The target is the MlaB component of the ABC-type transporter Mla, from Acidobacteriaceae.

Target sequence: MLKIERSSDGNVTTLHLIGRLQEEHIPELIREIEKSGSVIQISMAEVDLVDLAGIRFLARCRSEGIPLLNSSQYITEWIDKELL

Starting nanobody, numbered sequentially along the chain: QVQLVESGGGSVQAGGSLRLSCAASGSTLSDYTIGWFRQAPGKEREGVAALISGYDIAYYADSVKGRFTVSLDNAKNTVYLQMNSLKPEDTALYYCAAAKGLRFGTLNPESYDYWGQGTQVTVSA

Modelled complex:
């Protein structure tokens, strides 16, 4: 189960991911990113699990210039590995 | 490298329908984000519809929602734009565009790397 919560400080919109980011959740996340406009970032502080599809998606988001905040070392290293 | 060729344009009376095709060669479109754009004389090129192929997610400009539908035929490596209930203001040169992988800002022309030559759509009152 993944919950996506949105917050904004007036300049930057943050998408807070809560729970498990798995392949089945990616379409919803894409829709949330497109809806947010040009200045967004993704918070990983409450992410428990990411599958391979999720890792590849996060790697793509980062390459498109979307900051990933509060990503654990394990997830960050996995993303870096999939970019190679 | 992908090459895009649009077809299916033409003249139709208001209320009519047309289906545009964007045939691709060089790469399979299933790995691409594809957009349809249009440009009327004296106006800027504007996004009409887009498809993020790998996730089967479509986007539409407000002016065409409910009237236009974008789809991909993987077997033919061809993207279609079905245009129903056409209006004179839909008259424009229509372009197909593609970018490899997932792209955001799908109705922004700057998000795309490859462009077709365009096909003219003319809608008579």
């Amino acid at each position: 189960m993944l919950k996506i919560e949105r917050s904004s400080d007036g300049n930057v919109t943050t998408l807070h991911l809560i729970g498990r980011l798995q392949e089945e959740h990616i379409p919803e996340l894409i829709r949330e990113i497109e809806k947010s406009g040009s200045v967004i970032q993704i918070s990983m502080a409450e992410v428990d699990l990411v599958d391979l599809a999720g890792i590849r998606f996060l790697a793509r988001c980062r390459s498109e210039g979307i900051p990933l905040l509060n990503s654990s070392q394990y997830i960050t290293e996995w993303i870096d590995k999939e970019l190679l | 490298q992908v090459q895009l060729v649009e077809s299916g344009g033409g003249s139709v009376q208001a209320g009519g329908s047309l289906r545009l095709s964007c045939a691709a060669s060089g790469s399979t479109l299933s790995d691409y984000t594809i957009g349809w754009f249009r440009q009327a004389p004296g106006k800027e090129r504007e996004g009409v519809a887009a498809l993020i192929s790998g996730y089967d997610i479509a986007y539409y400009a407000d002016s065409v929602k409910g009237r236009f539908t974008v789809s991909l035929d993987n077997a033919k490596n061809t993207v279609y734009l079905q245009m129903n209930s056409l209006k004179p203001e839909d008259t424009a040169l229509y372009y197909c565009a593609a970018a490899k992988g997932l792209r955001f800002g799908t109705l922004n022309p700057e998000s795309y790397d490859y462009w077709g030559q365009g096909t003219q759509v003319t809608v008579s009152a």

All structures and binding effects described here are computed, and none has been measured.

Round 1: What does Y55F, in the binder's CDR2, do?

Prediction: It is expected to hurt greatly. Y55 rests against target I26 and I30, but with F55 the nanobody cannot be placed reliably. Phenylalanine keeps the ring and lacks only the hydroxyl, so these contacts do not explain the loss. The starting design remains the running best.

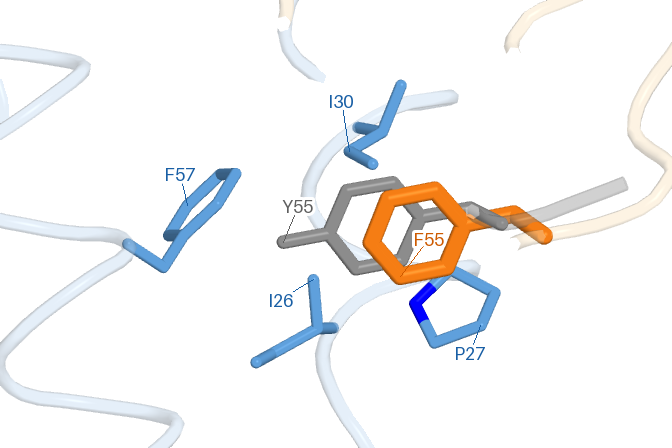
Y55F laid onto the earlier pose, with the old side chain gray, the new one orange and target I26, P27, I30 and F57 blue. The close-ups each come from a single predicted structure, whose polar contacts are dashed; only those that persist from model to model count as bonds in the text.

Round 2: How does the binder fare with I57Y in CDR2 plus F104Y and G105D in CDR3?

Prediction: Predicted affinity falls sharply. Beforehand, I57 touches target P27 and I30, F104 covers target I30, I33, E34, F57, C61 and I66, and the G105 backbone hydrogen-bonds to target E34. Afterward, no dependable binding mode emerges. Aspartate might repel E34, but no single replacement can be blamed.

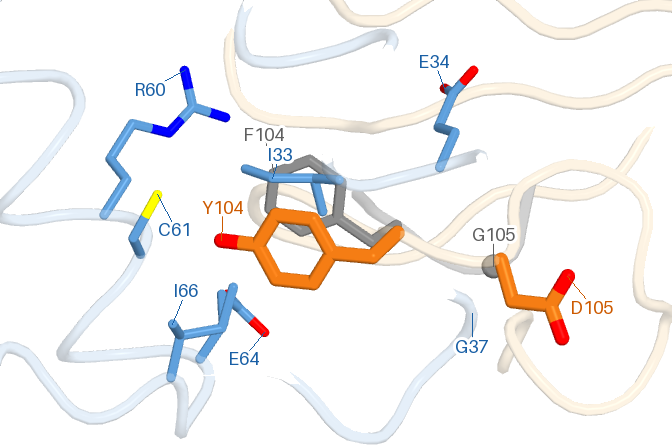
F104Y and G105D, with target I33, E34, R60, C61, E64 and I66.

Round 3: What if the binder's CDR3 takes L102W, F104Y and T106V?

Prediction: The modelled interaction gets stronger, and this becomes the running best. L102 reaches only target F57 and R60, whereas the larger W102 also meets I30, I33 and C61 and hydrogen-bonds to E34. Y104 keeps target I33 and I66, leaves its other partners, and gains packing and a backbone hydrogen bond with E64. V106 lies against target E34, as threonine does, and adds a backbone hydrogen bond. Tryptophan seems to take over the nonpolar patch from F104, though the credit belongs to the set.

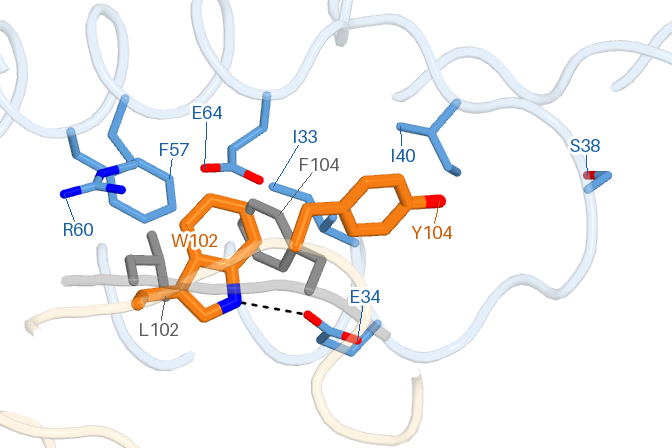
L102W and F104Y, with target I33, E34, F57, R60 and E64.

Round 4: What follows from the binder replacements Y59R, Y104F and V106L?

Prediction: They are predicted to be strongly deleterious. In the running best, Y59 of CDR2 hydrogen-bonds to the target backbone at I30 and R31. Both Y59 and V106 touch target E34, while Y104 meets target I33, E64 and I66. The variant has no trustworthy placement, leaving the cause unclear.

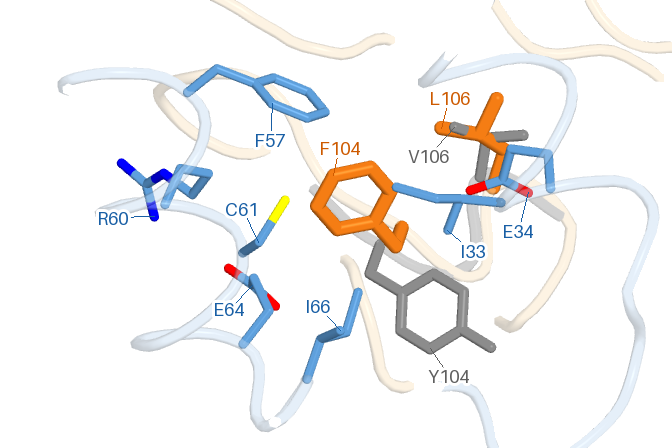
Y104F and V106L, with target I33, E34, F57, E64 and I66.

Round 5: How do I57Q, Y59W and Y104I affect the binder?

Prediction: They are predicted to destabilize the complex severely. Glutamine puts a polar group where I57 meets target P27, I30 and R31, tryptophan removes the hydrogen-bonding hydroxyl of Y59, and isoleucine replaces the ring beside target I33 and I66. Any of these could contribute, and the new contacts are too uncertain to read.

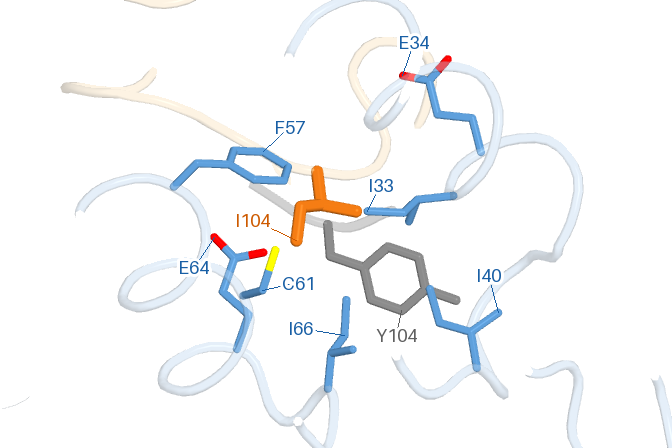
Y104I, with target I33, E34, I40, E64 and I66.

Round 6: What about Y59N alone, in the binder's CDR2?

Prediction: It is predicted to be neutral and is not carried forward. The shorter asparagine loses the hydrogen bonds to target I30 and R31 and only grazes E34, while binder Y104 picks up target I40. This suggests that the tyrosine's hydrogen bonds are dispensable.

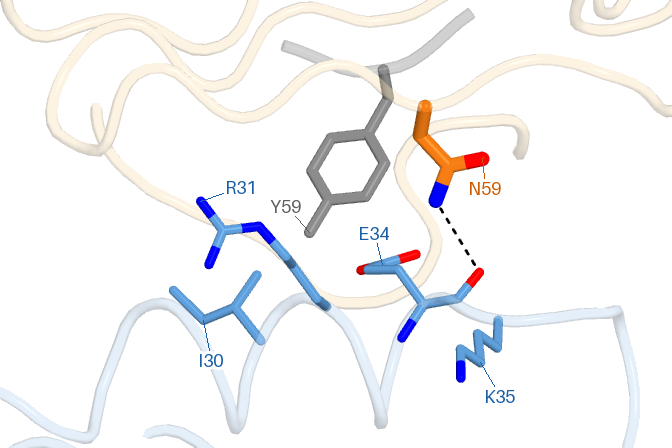
Y59N, with target I30, R31, E34 and K35.

Round 7: What happens when the binder carries Y55T, Y59E and R103G?

Prediction: The modelled interaction gets much weaker. Threonine removes the ring lying on target I26, P27 and I30, and glutamate brings a negative charge toward target E34. Glycine removes a positive charge near target R60, but also the side chain touching E64. Without a credible structure, these effects cannot be separated.

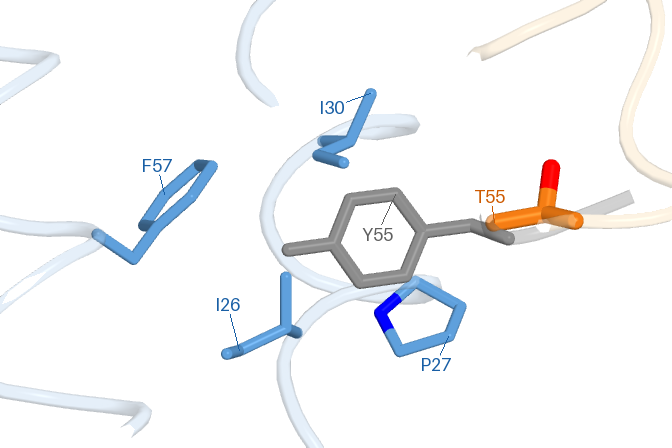
Y55T laid onto the earlier pose, with target I26, P27, I30 and F57.

Round 8: Where do Y55F, Y59R and Y104F leave the binder?

Prediction: Together they are expected to hurt badly. The three tyrosines span the site from target I26 to I66, and without them no convincing complex forms in the model. Y55F may contribute, given its effect alone in round 1, but Y59R and Y104F also both appear in the unfavorable round 4.

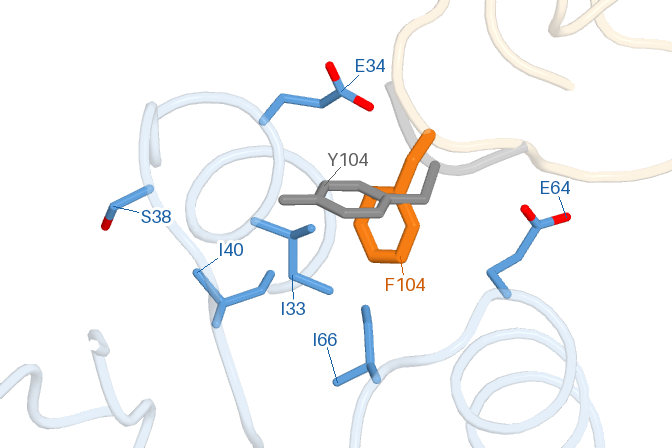
Y104F, with target I33, E34, I40, E64 and I66.

Round 9: What is the effect of G105H, in the binder's CDR3?

Prediction: Predicted affinity stays about level, so the running best keeps glycine. Both residues make a backbone hydrogen bond to target E34. That bond needs no particular side chain, and the histidine ring adds no contact, which may explain the tolerance.

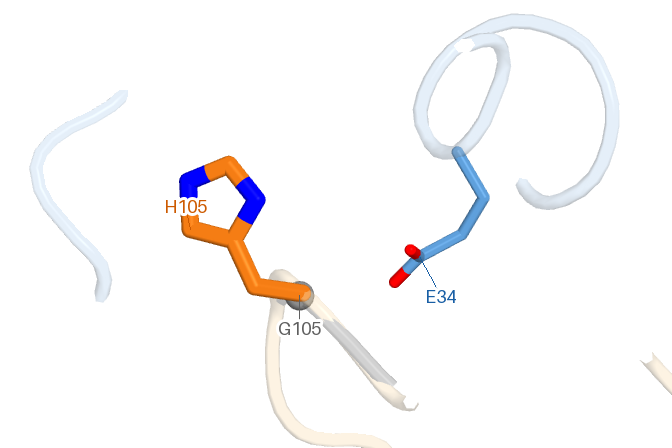
G105H, with target E34.

Round 10: How does the binder respond to Y104L?

Prediction: The modelled interaction is essentially unchanged, and tyrosine stays. Leucine gives up target I33 but retains the packing on E64 and I66 and the backbone hydrogen bond to E64. A sizeable nonpolar side chain appears sufficient here, even without a ring.

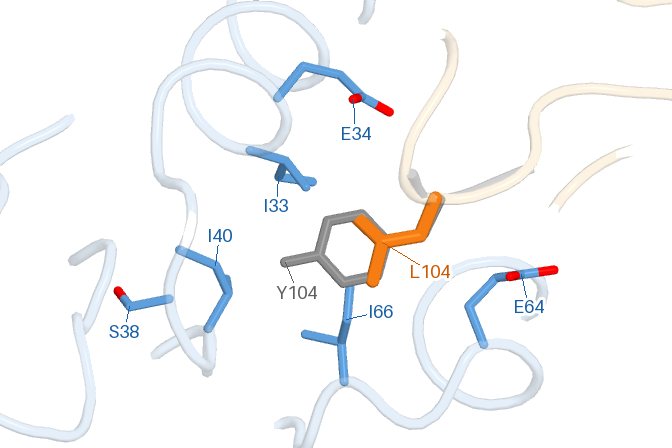
Y104L, with target I33, I40, E64 and I66.

Round 11: What does Y59I do in the binder's CDR2?

Prediction: Predicted affinity rises, and I59 joins the running best. Isoleucine trades the hydrogen bonds to the target backbone for packing against R31, and still touches E34. Binder Y55 loses target P27. Arginine and glutamate have nonpolar stretches below their charged tips, which plausibly suit a compact hydrophobic neighbor.

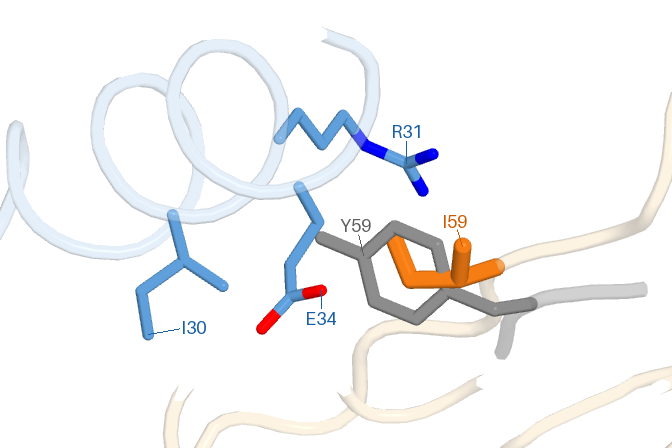
Y59I, with target I30, R31 and E34.

Round 12: What comes of Y104G, in the binder's CDR3?

Prediction: It is predicted to destabilize the complex greatly. The packing on target I33, E64 and I66 disappears along with the backbone hydrogen bond to E64, and glycine merely brushes E34. Binder Y55 gains target F57, while binder I59 loses target R31. Since leucine is tolerated, side-chain bulk probably helps hold this loop in place.

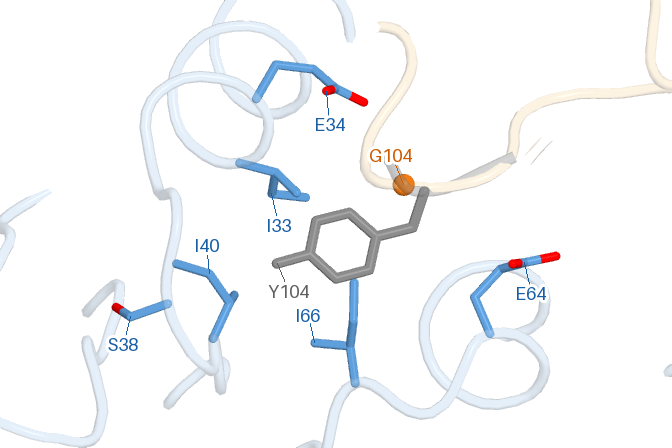
Y104G, with target I33, E34, E64 and I66.

Round 13: How does the binder do with Y55R, I57V and Y104N?

Prediction: Predicted affinity falls. R55 still lies on target I26 and I30, and V57 keeps target P27 and I30 but loses R31. N104 retains target I66 and the backbone hydrogen bond to E64, yet no longer packs against I33 or E64. Binder W102 also loses target I30. Thinner packing is a plausible cause, though no replacement is isolated.

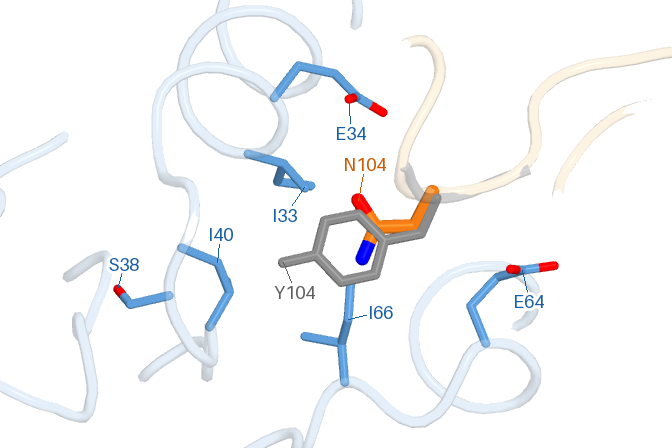
Y104N, with target I33, I40, E64 and I66.

Round 14: What if the binder takes Y55D, I57S and W102G?

Prediction: The combination is predicted to be highly deleterious, leaving no reliable placement. Small polar residues replace those covering target I26, P27, I30 and R31, and glycine removes the indole that reaches I33, F57, R60 and C61. The loss of so much nonpolar surface is the likely reason.

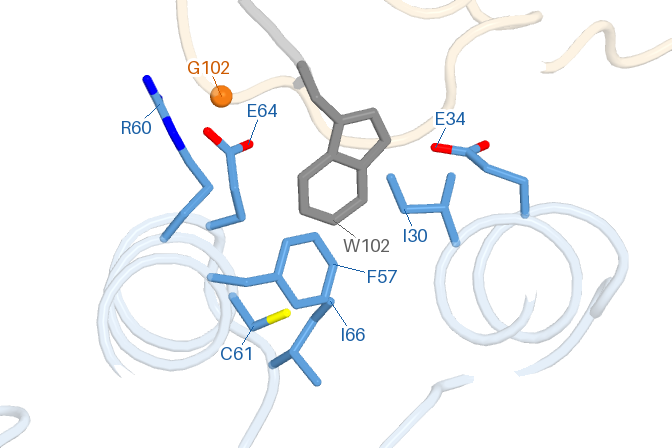
W102G laid onto the earlier pose, with target I30, E34, F57, R60 and C61.

Round 15: What about W102F on its own, in the binder's CDR3?

Prediction: The modelled interaction gets far weaker. Phenylalanine keeps target F57, R60 and C61 and adds E64, but loses I30, I33 and the hydrogen bond to E34. Binder I59 also leaves target R31, and binder Y104 loses its backbone hydrogen bond to target E64. The smaller ring has no NH donor and apparently cannot bridge the two helical stretches of the site.

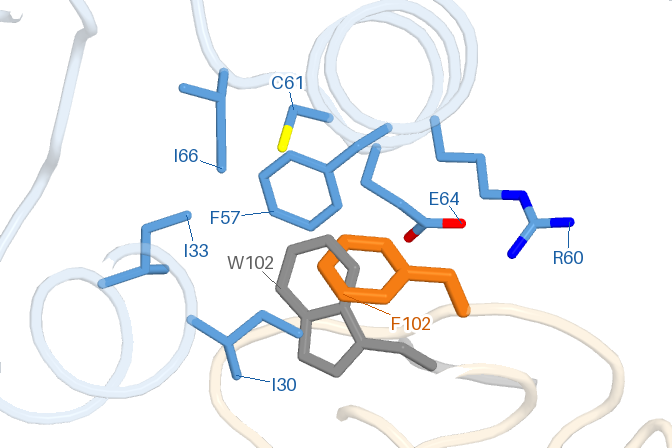
W102F, with target I30, I33, F57, R60, C61 and E64.

Round 16: What does I57V alone do in the binder's CDR2?

Prediction: It is expected to help, and it enters the running best. Valine, one carbon smaller, stays against target P27 and R31 but no longer reaches I30, which binder W102 also loses. These contacts do not account for the gain.

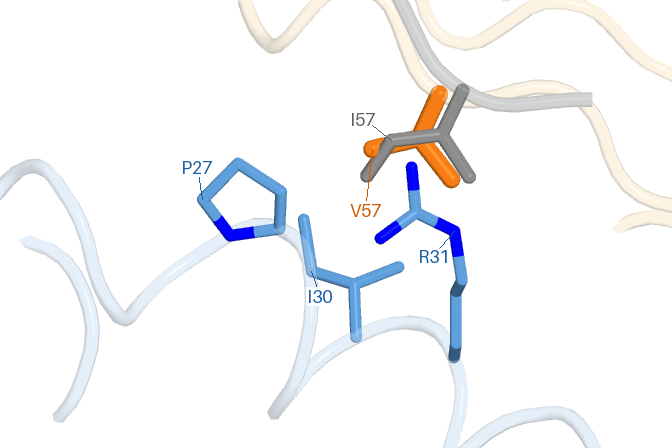
I57V, with target P27, I30 and R31.

Which design is best overall?

The nanobody carrying I57V, Y59I, L102W, F104Y and T106V is predicted to bind far better than the starting design.

Its sequence is: QVQLVESGGGSVQAGGSLRLSCAASGSTLSDYTIGWFRQAPGKEREGVAALISGYDVAIYADSVKGRFTVSLDNAKNTVYLQMNSLKPEDTALYYCAAAKGWRYGVLNPESYDYWGQGTQVTVSA

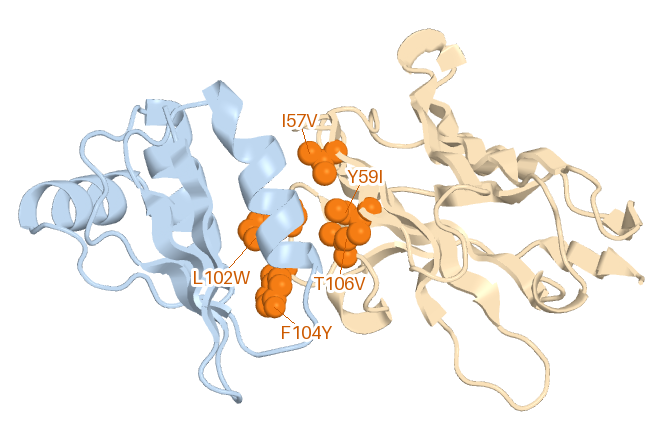
The whole final complex, with the target pale blue, the binder pale orange and side chains that differ from the start as orange spheres.

What does this target want from a binder?

The predictions favor nonpolar packing across its helices, with hydrogen bonds to target E34 and E64. In CDR3, they prefer tryptophan at 102, which covers target I33, F57, R60 and C61 while bonding to E34. Binder position 104 needs bulk against target E64 and I66, from tyrosine or leucine. Binder positions 105 and 106 make backbone hydrogen bonds to target E34, with glycine or histidine accepted at 105 and valine, never tested alone, at 106.

In CDR2, the predictions favor tyrosine at 55 against target I26, I30 and F57, valine at 57 against target P27 and R31, and isoleucine at 59 against target R31 and E34. They argue against phenylalanine at binder positions 55 or 102 and glycine at 104. Charged residues at binder positions 55, 59 and 105 also deserve caution, although they appear only alongside other replacements.